Q: The target is an rRNA adenine methyltransferase from Bacteroidota: MEFNQDNKVVQLCAAGMELEGQGKLIEANNRFEEAWNFASTDFEKFTAAHYMARQQKSILDKLNWDNTALKHALKINDDSIKETLPSLYLNIGKCYEDLSDFENAKINYKAAFSFSTYLPDNGYGNMIKAGINRALDRIN

The starting nanobody is: QVQLVESGGGLVQPGRSLRLSCAASGYLSNIKSLAWYRQAPGKQRELVASIHILIGTYYADSVKGRFTISRDNGKNTVYLQMNSLKPEDTAVYYCNVEGTDYWGQGTQVTVSS

Here is the predicted structure of the unmutated complex.
Amino acid sequence: MEFNQDNKVVQLCAAGMELEGQGKLIEANNRFEEAWNFASTDFEKFTAAHYMARQQKSILDKLNWDNTALKHALKINDDSIKETLPSLYLNIGKCYEDLSDFENAKINYKAAFSFSTYLPDNGYGNMIKAGINRALDRIN
Amino acid sequence: QVQLVESGGGLVQPGRSLRLSCAASGYLSNIKSLAWYRQAPGKQRELVASIHILIGTYYADSVKGRFTISRDNGKNTVYLQMNSLKPEDTAVYYCNVEGTDYWGQGTQVTVSS
Repeated sequence: MEFNQDNKVVQLCAAGMELEGQGKLIEANNRFEEAWNFASTDFEKFTAAHYMARQQKSILDKLNWDNTALKHALKINDDSIKETLPSLYLNIGKCYEDLSDFENAKINYKAAFSFSTYLPDNGYGNMIKAGINRALDRIN
Repeated sequence: QVQLVESGGGLVQPGRSLRLSCAASGYLSNIKSLAWYRQAPGKQRELVASIHILIGTYYADSVKGRFTISRDNGKNTVYLQMNSLKPEDTAVYYCNVEGTDYWGQGTQVTVSS
């Protein structure tokens, strides 16, 4: 599914980002919640869940939203989404690490590594590969 | 601890182009999005464009088709190419790591005949 800037969920997330830039954090979170409540497609749910995770104060709540984002990303039938999987698994692994659940952290970092072949050979892909390698070094 | 430095601003005539740079340093492996905001005198800061590693690029309606955000290969630098500049684009431009309070000092863009 192609990214569509006219998509309502995308617009609500952008409105939340603008409010964040203005220091209006409660109002920004309300826009992200509205985006989640409006979301219907897997892309929309993946997008909104990502922004919900970013706003969580609790690592457990952030992890739950990151897992929701991953769940919907895996349902998107578009090869371009596969290049995002390493960073999704890396984020989830970091949440587990911060919770001192090193077994699940390692599982997710290894998953991130296993999908690293989908990363593009550019600045973004190299950044994510470096992050995965540092995570694997930390955990073992 | 991320440090952001904006550059590339200046005084230009309407219809001309500028390219802004945002150089980021520090630990960036968890950064999902870098964004350009702008603030004109007496107005609230507004989102101009963002580049998100999971979602792609976003542009405010006022700049869509004229501005292009991009990321440097192999470097932690984000660019904003601003074409067909208008007086309404006059503002201090800031880059920001999305969802954080990490802001640069800004770079002034003035579009005046």

How does it sit?

A: Structures and outcomes here are computed predictions, with nothing measured in a lab. Numbering runs sequentially along each chain, without an antibody scheme. The binder's CDR2 lies against the target's Phe3, Phe46, His50 and Tyr124. CDR1 reaches Asn91 and Arg134, CDR3 meets Arg54, and the framework covers the helix around Met17.

Q: What do I55K and Y58F do?

A: Binder Ile55 contacts the target's Phe3, Thr47 and Tyr51, while Tyr58 meets its Gln5 and Ala14. The variant ranks far worse than the start, which remains the reference. No reliable pose emerges. Lysine may suit that aromatic patch poorly, but neither change is isolated.

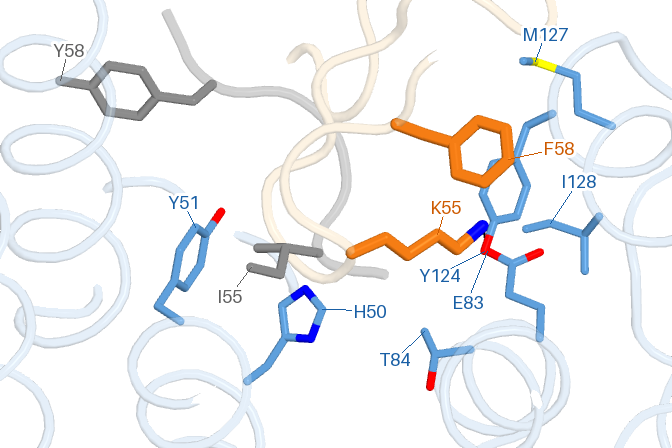
I55K and Y58F, old side chains gray and new ones orange, with target residues including His50, Tyr51 and Tyr124 in blue. The close-ups each come from a single predicted structure, whose polar contacts are dashed; the discussion ignores those that don't recur across predictions.

Q: And I31K, S50F and H52M?

A: Binder Ile31 and Ser50 graze target Met127 and Met17 respectively, and His52 hydrogen-bonds to target His50. This ranks better and becomes the reference. Phe50 rests against target Phe3, Ala14 and Met17, Met52 meets target Phe3, Phe46 and His50, and Lys31 has no stable partner. Fuller hydrophobic packing probably helps, though the credit is shared.

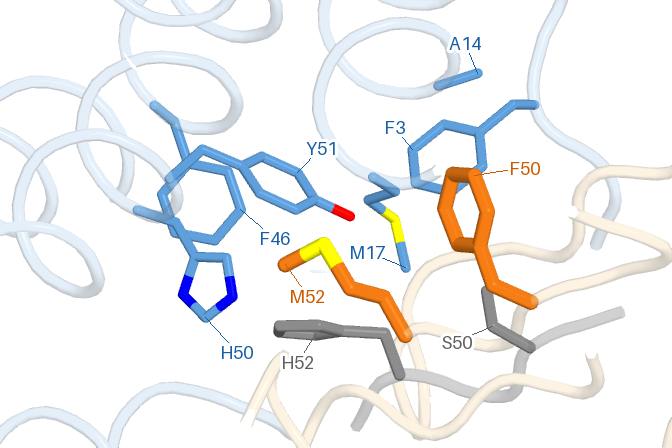
H52M and S50F with target Phe3, Met17 and His50.

Q: What about F50S with T57I?

A: Binder Phe50 covers that hydrophobic patch, and Thr57 bonds backbone to backbone with target Met1 and Phe3. The pair ranks worse. The pose shifts and both new residues make only glancing contact, so either loss could be responsible.

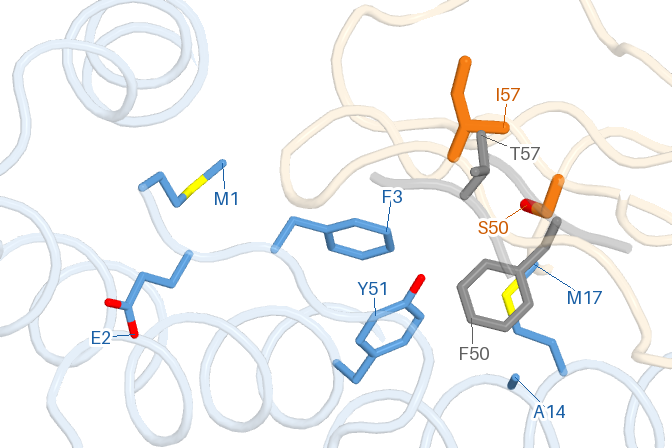
T57I and F50S with target Met1, Phe3 and Met17.

Q: S33E alone?

A: Binder Ser33 only brushes target Met17, His50, Tyr51 and Arg54. Glutamate ranks better and is carried forward. It lies against Met17, hydrogen-bonds to His50 and Tyr51, and forms a salt bridge with Arg54. Its reach and negative charge seem to supply what serine lacks.

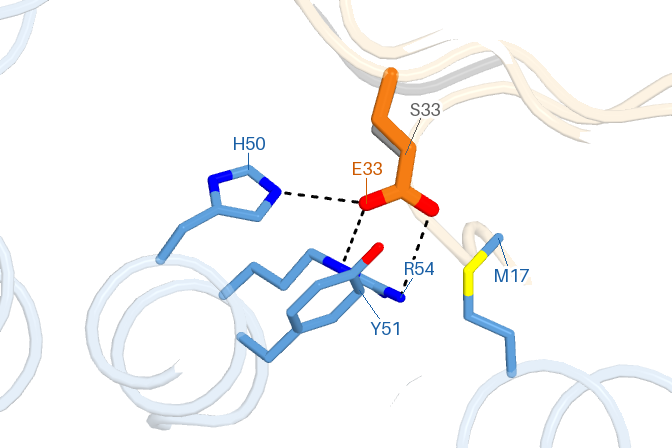
S33E with target Met17, His50, Tyr51 and Arg54.

Q: How do T57I and E98M fare?

A: Binder Thr57 has its backbone pairing, and Glu98 now makes a backbone hydrogen bond to target Arg54. Together the changes rank far worse. Those bonds vanish, leaving Ile57 skimming the target's N-terminus and Met98 against its Met17. Losing either anchor might explain it.

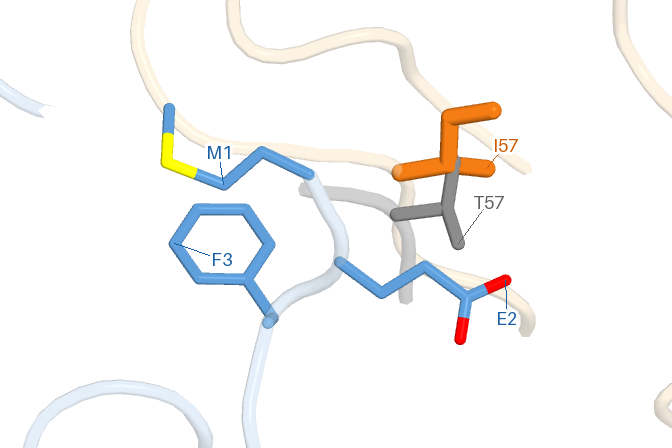
T57I with target Met1, Glu2 and Phe3.

Q: And E98R?

A: Starting again from binder Glu98 and its bond to target Arg54, this ranks worse. Arg98 keeps the bond and adds contact with target Met17 and Tyr51, but its positive charge sits near Arg54, where repulsion is likely.

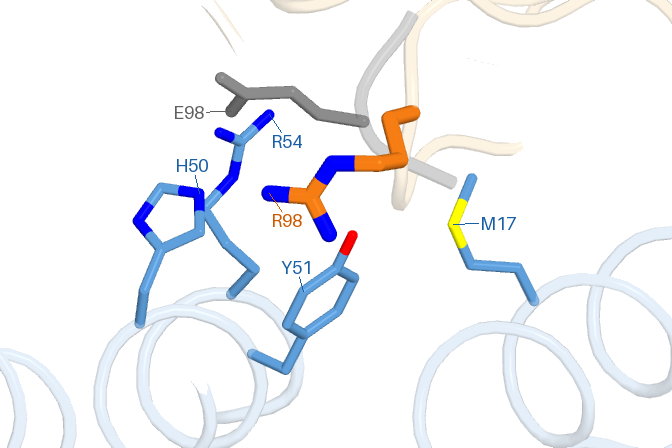
E98R with target Met17, Tyr51 and Arg54.

Q: What happens with Y58D?

A: Binder Tyr58 lies across target Gln5, Val10 and Ala14. Aspartate ranks far worse. Of those contacts only Gln5 survives, and the pose moves. A short, charged side chain probably cannot replace a ring on this largely nonpolar surface.

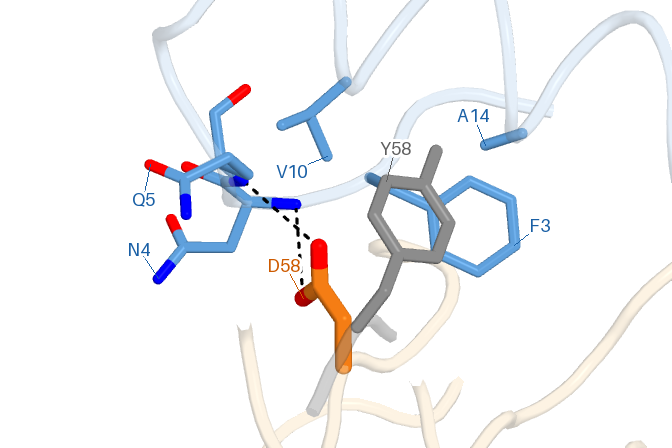
Y58D with target Gln5, Val10 and Ala14.

Q: E33Y, M52G and G99N together?

A: Binder Glu33 holds its polar network, Met52 touches target Phe3, His50 and Tyr51, and Gly99 grazes target Glu20 and Arg54. The result ranks far worse. Tyr33 and Asn99 both hydrogen-bond to Arg54, but the salt bridge and methionine's packing are gone, plausibly outweighing the new bonds.

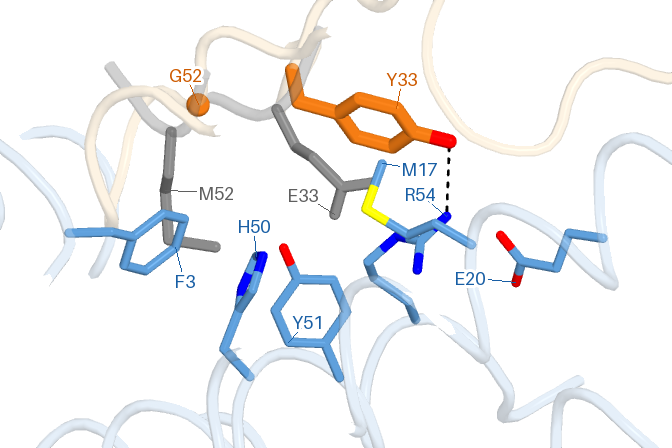
E33Y and M52G with target Phe3, Met17, His50 and Arg54.

Q: What does L28M do?

A: Binder Leu28 hardly reaches target Met127. The ranking is about the same, so the reference stands. Met28 does settle against Met127, apparently adding little.

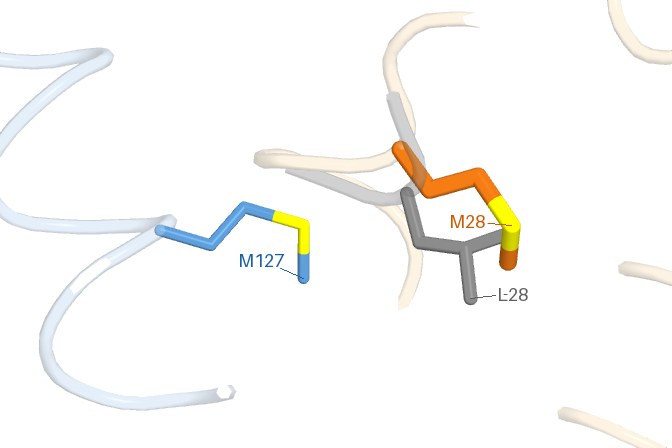
L28M with target Met127.

Q: And E33R?

A: Binder Glu33 bonds to target His50, Tyr51 and Arg54. With the charge reversed, the design ranks worse. Arg33 still touches target Met17 and Tyr51, but loses those bonds and faces Arg54 with a like charge. Length alone seems insufficient here.

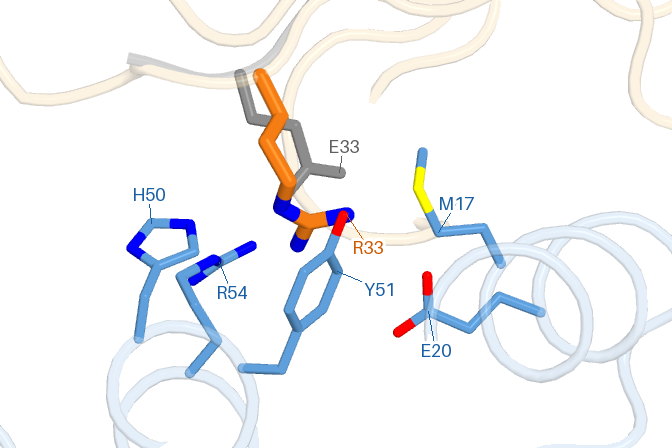
E33R with target His50, Tyr51 and Arg54.

Q: How about N30S, E33Y and L54K?

A: Besides Glu33's network, these alter binder Asn30, hydrogen-bonded to target Asn91, and Leu54, resting on target Glu83, Pro120 and Tyr124. The combination ranks far worse. Lys54 gains a salt bridge to Glu83, but Ser30 loses Asn91 and Tyr33 retains only target Met17. The new charge pair presumably cannot repay the losses.

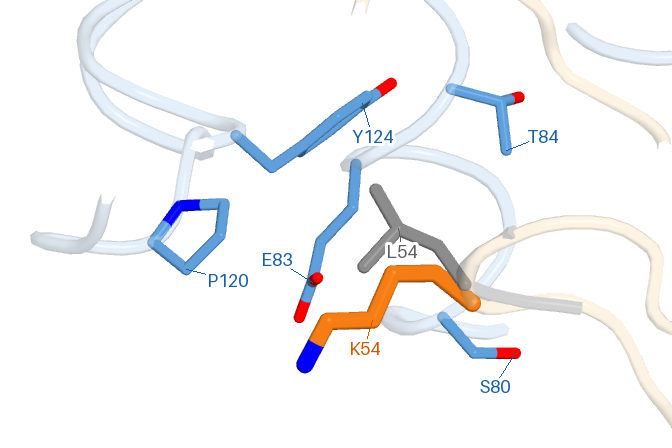
L54K with target Glu83, Pro120 and Tyr124.

Q: L28T?

A: Binder Leu28 has just its faint contact with target Met127. Threonine ranks about level and is not kept. It finds no lasting partner, suggesting this position matters little.

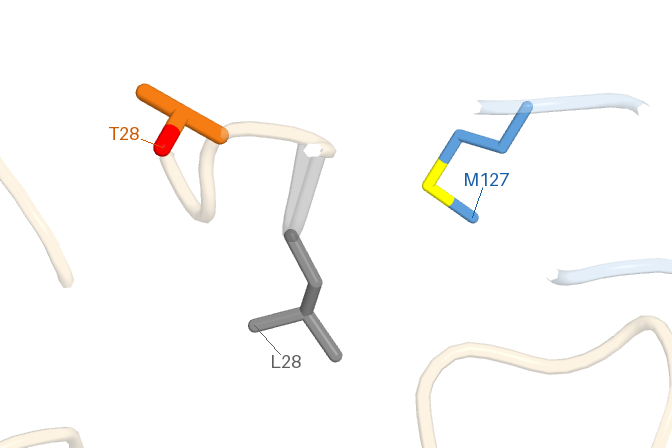
L28T with target Met127.

Q: What about K32R and Y59N?

A: Binder Lys32 brushes target Ser87, Leu88 and Tyr124, and Tyr59's backbone bonds to target Gln5. The rank hardly moves, and the reference stays. Arg32 contacts target Arg54 despite their like charges, while nearby packing gains and losses may cancel. Asn59 keeps the backbone bond, which needs no particular side chain.

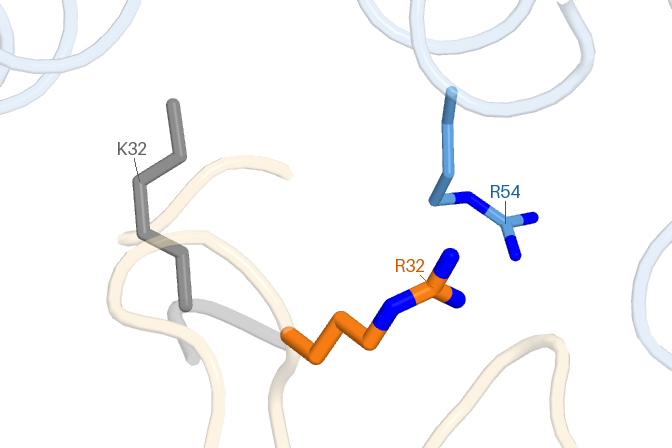
K32R with target Arg54, the old binder laid onto the new pose.

Q: And E98Q with T100G?

A: Binder Glu98 has its backbone bond to target Arg54, while Thr100 has no consistent contact. This variant ranks better and takes over as the reference. Gln98 keeps the bond and Gly100 remains unengaged, so their own contacts don't explain the gain. The effect may be indirect: binder Lys32 and Glu33 now nestle against target His50, and Lys32 hydrogen-bonds to target Ser87.

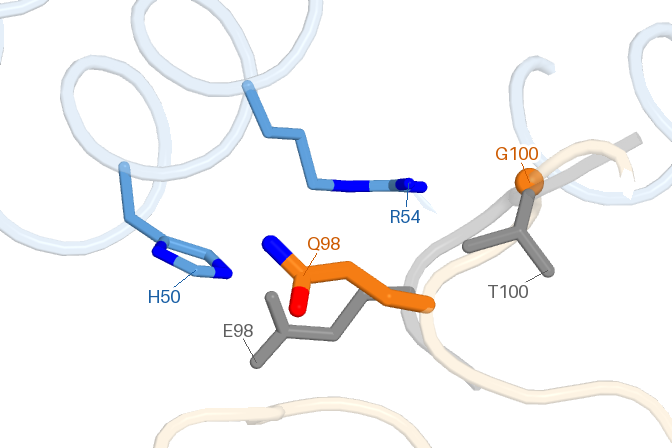
E98Q and T100G with target His50 and Arg54.

Q: What do I55V and Y58M do?

A: Binder Ile55 now sits among target Phe3, Phe43, Phe46 and Thr84, with Tyr58 on target Gln5 and Ala14. The pair ranks worse. In a shifted pose, Val55 meets Gln5 and Phe43, and Met58 meets target Gln5 and Val10. Both are hydrophobic, so shape probably matters too.

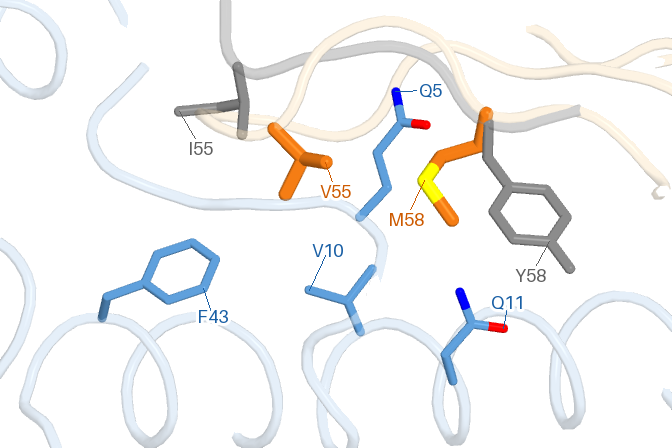
I55V and Y58M with target Gln5, Val10 and Phe43, the old binder laid onto the new pose.

Q: And Y27L, I53S and Y59K?

A: Binder Tyr27 hydrogen-bonds to target Arg134, Ile53 leans on target Tyr124, and Tyr59 has its backbone bond to target Gln5. These changes rank worse. Leu27 disengages, Ser53 trades packing for a hydrogen bond to Tyr124, and Lys59 keeps its bond. The first two look the likelier causes.

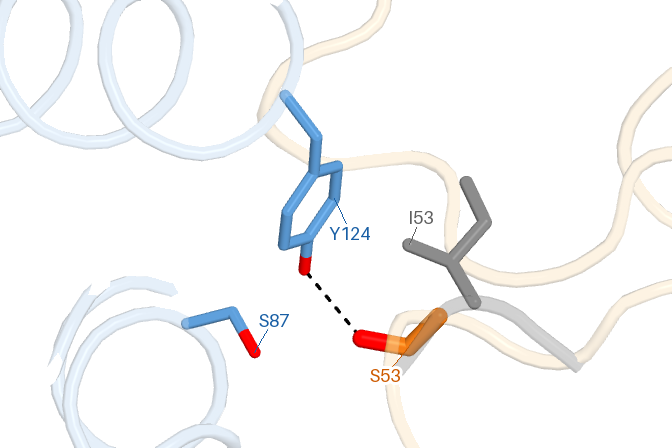
I53S with target Ser87 and Tyr124.

Q: Which design comes out best overall?

A: The one carrying I31K, S33E, S50F, H52M, E98Q and T100G: QVQLVESGGGLVQPGRSLRLSCAASGYLSNKKELAWYRQAPGKQRELVAFIMILIGTYYADSVKGRFTISRDNGKNTVYLQMNSLKPEDTAVYYCNVQGGDYWGQGTQVTVSS

It ranks far better than the start, and its interface is predicted with confidence.

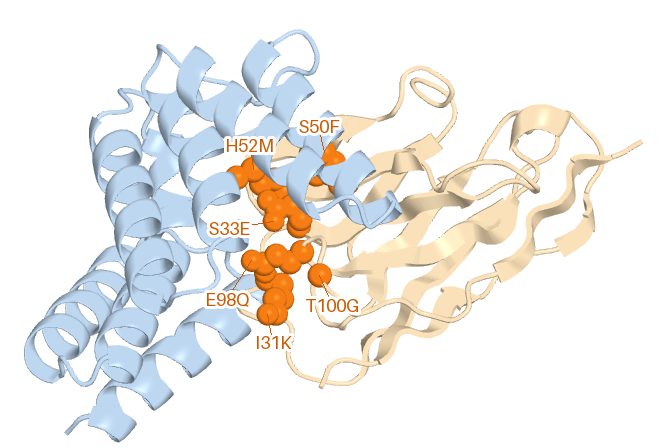
The final complex, target pale blue and binder pale orange, with side chains that differ from the start as orange spheres.

Q: So what does this target want from a binder?

A: The predictions favor glutamate at binder position 33, facing the target's His50, Tyr51 and Arg54; this is the one gain traced to a single change. Around it they favor hydrophobic bulk in CDR2: Phe50, Met52 and Ile55 near target Phe3, and Ile53 and Leu54 on target Tyr124, though that evidence comes from combined changes. They also favor keeping binder Tyr58 over target Gln5 and Ala14, keeping Thr57, and pairing Gln98 with Gly100. Binder position 28 looks tolerant.

They disfavor arginine at 33 or 98, beside target Arg54, and aspartate at 58. Variants that give up CDR2 packing also rank worse, even when they gain a hydrogen bond or salt bridge.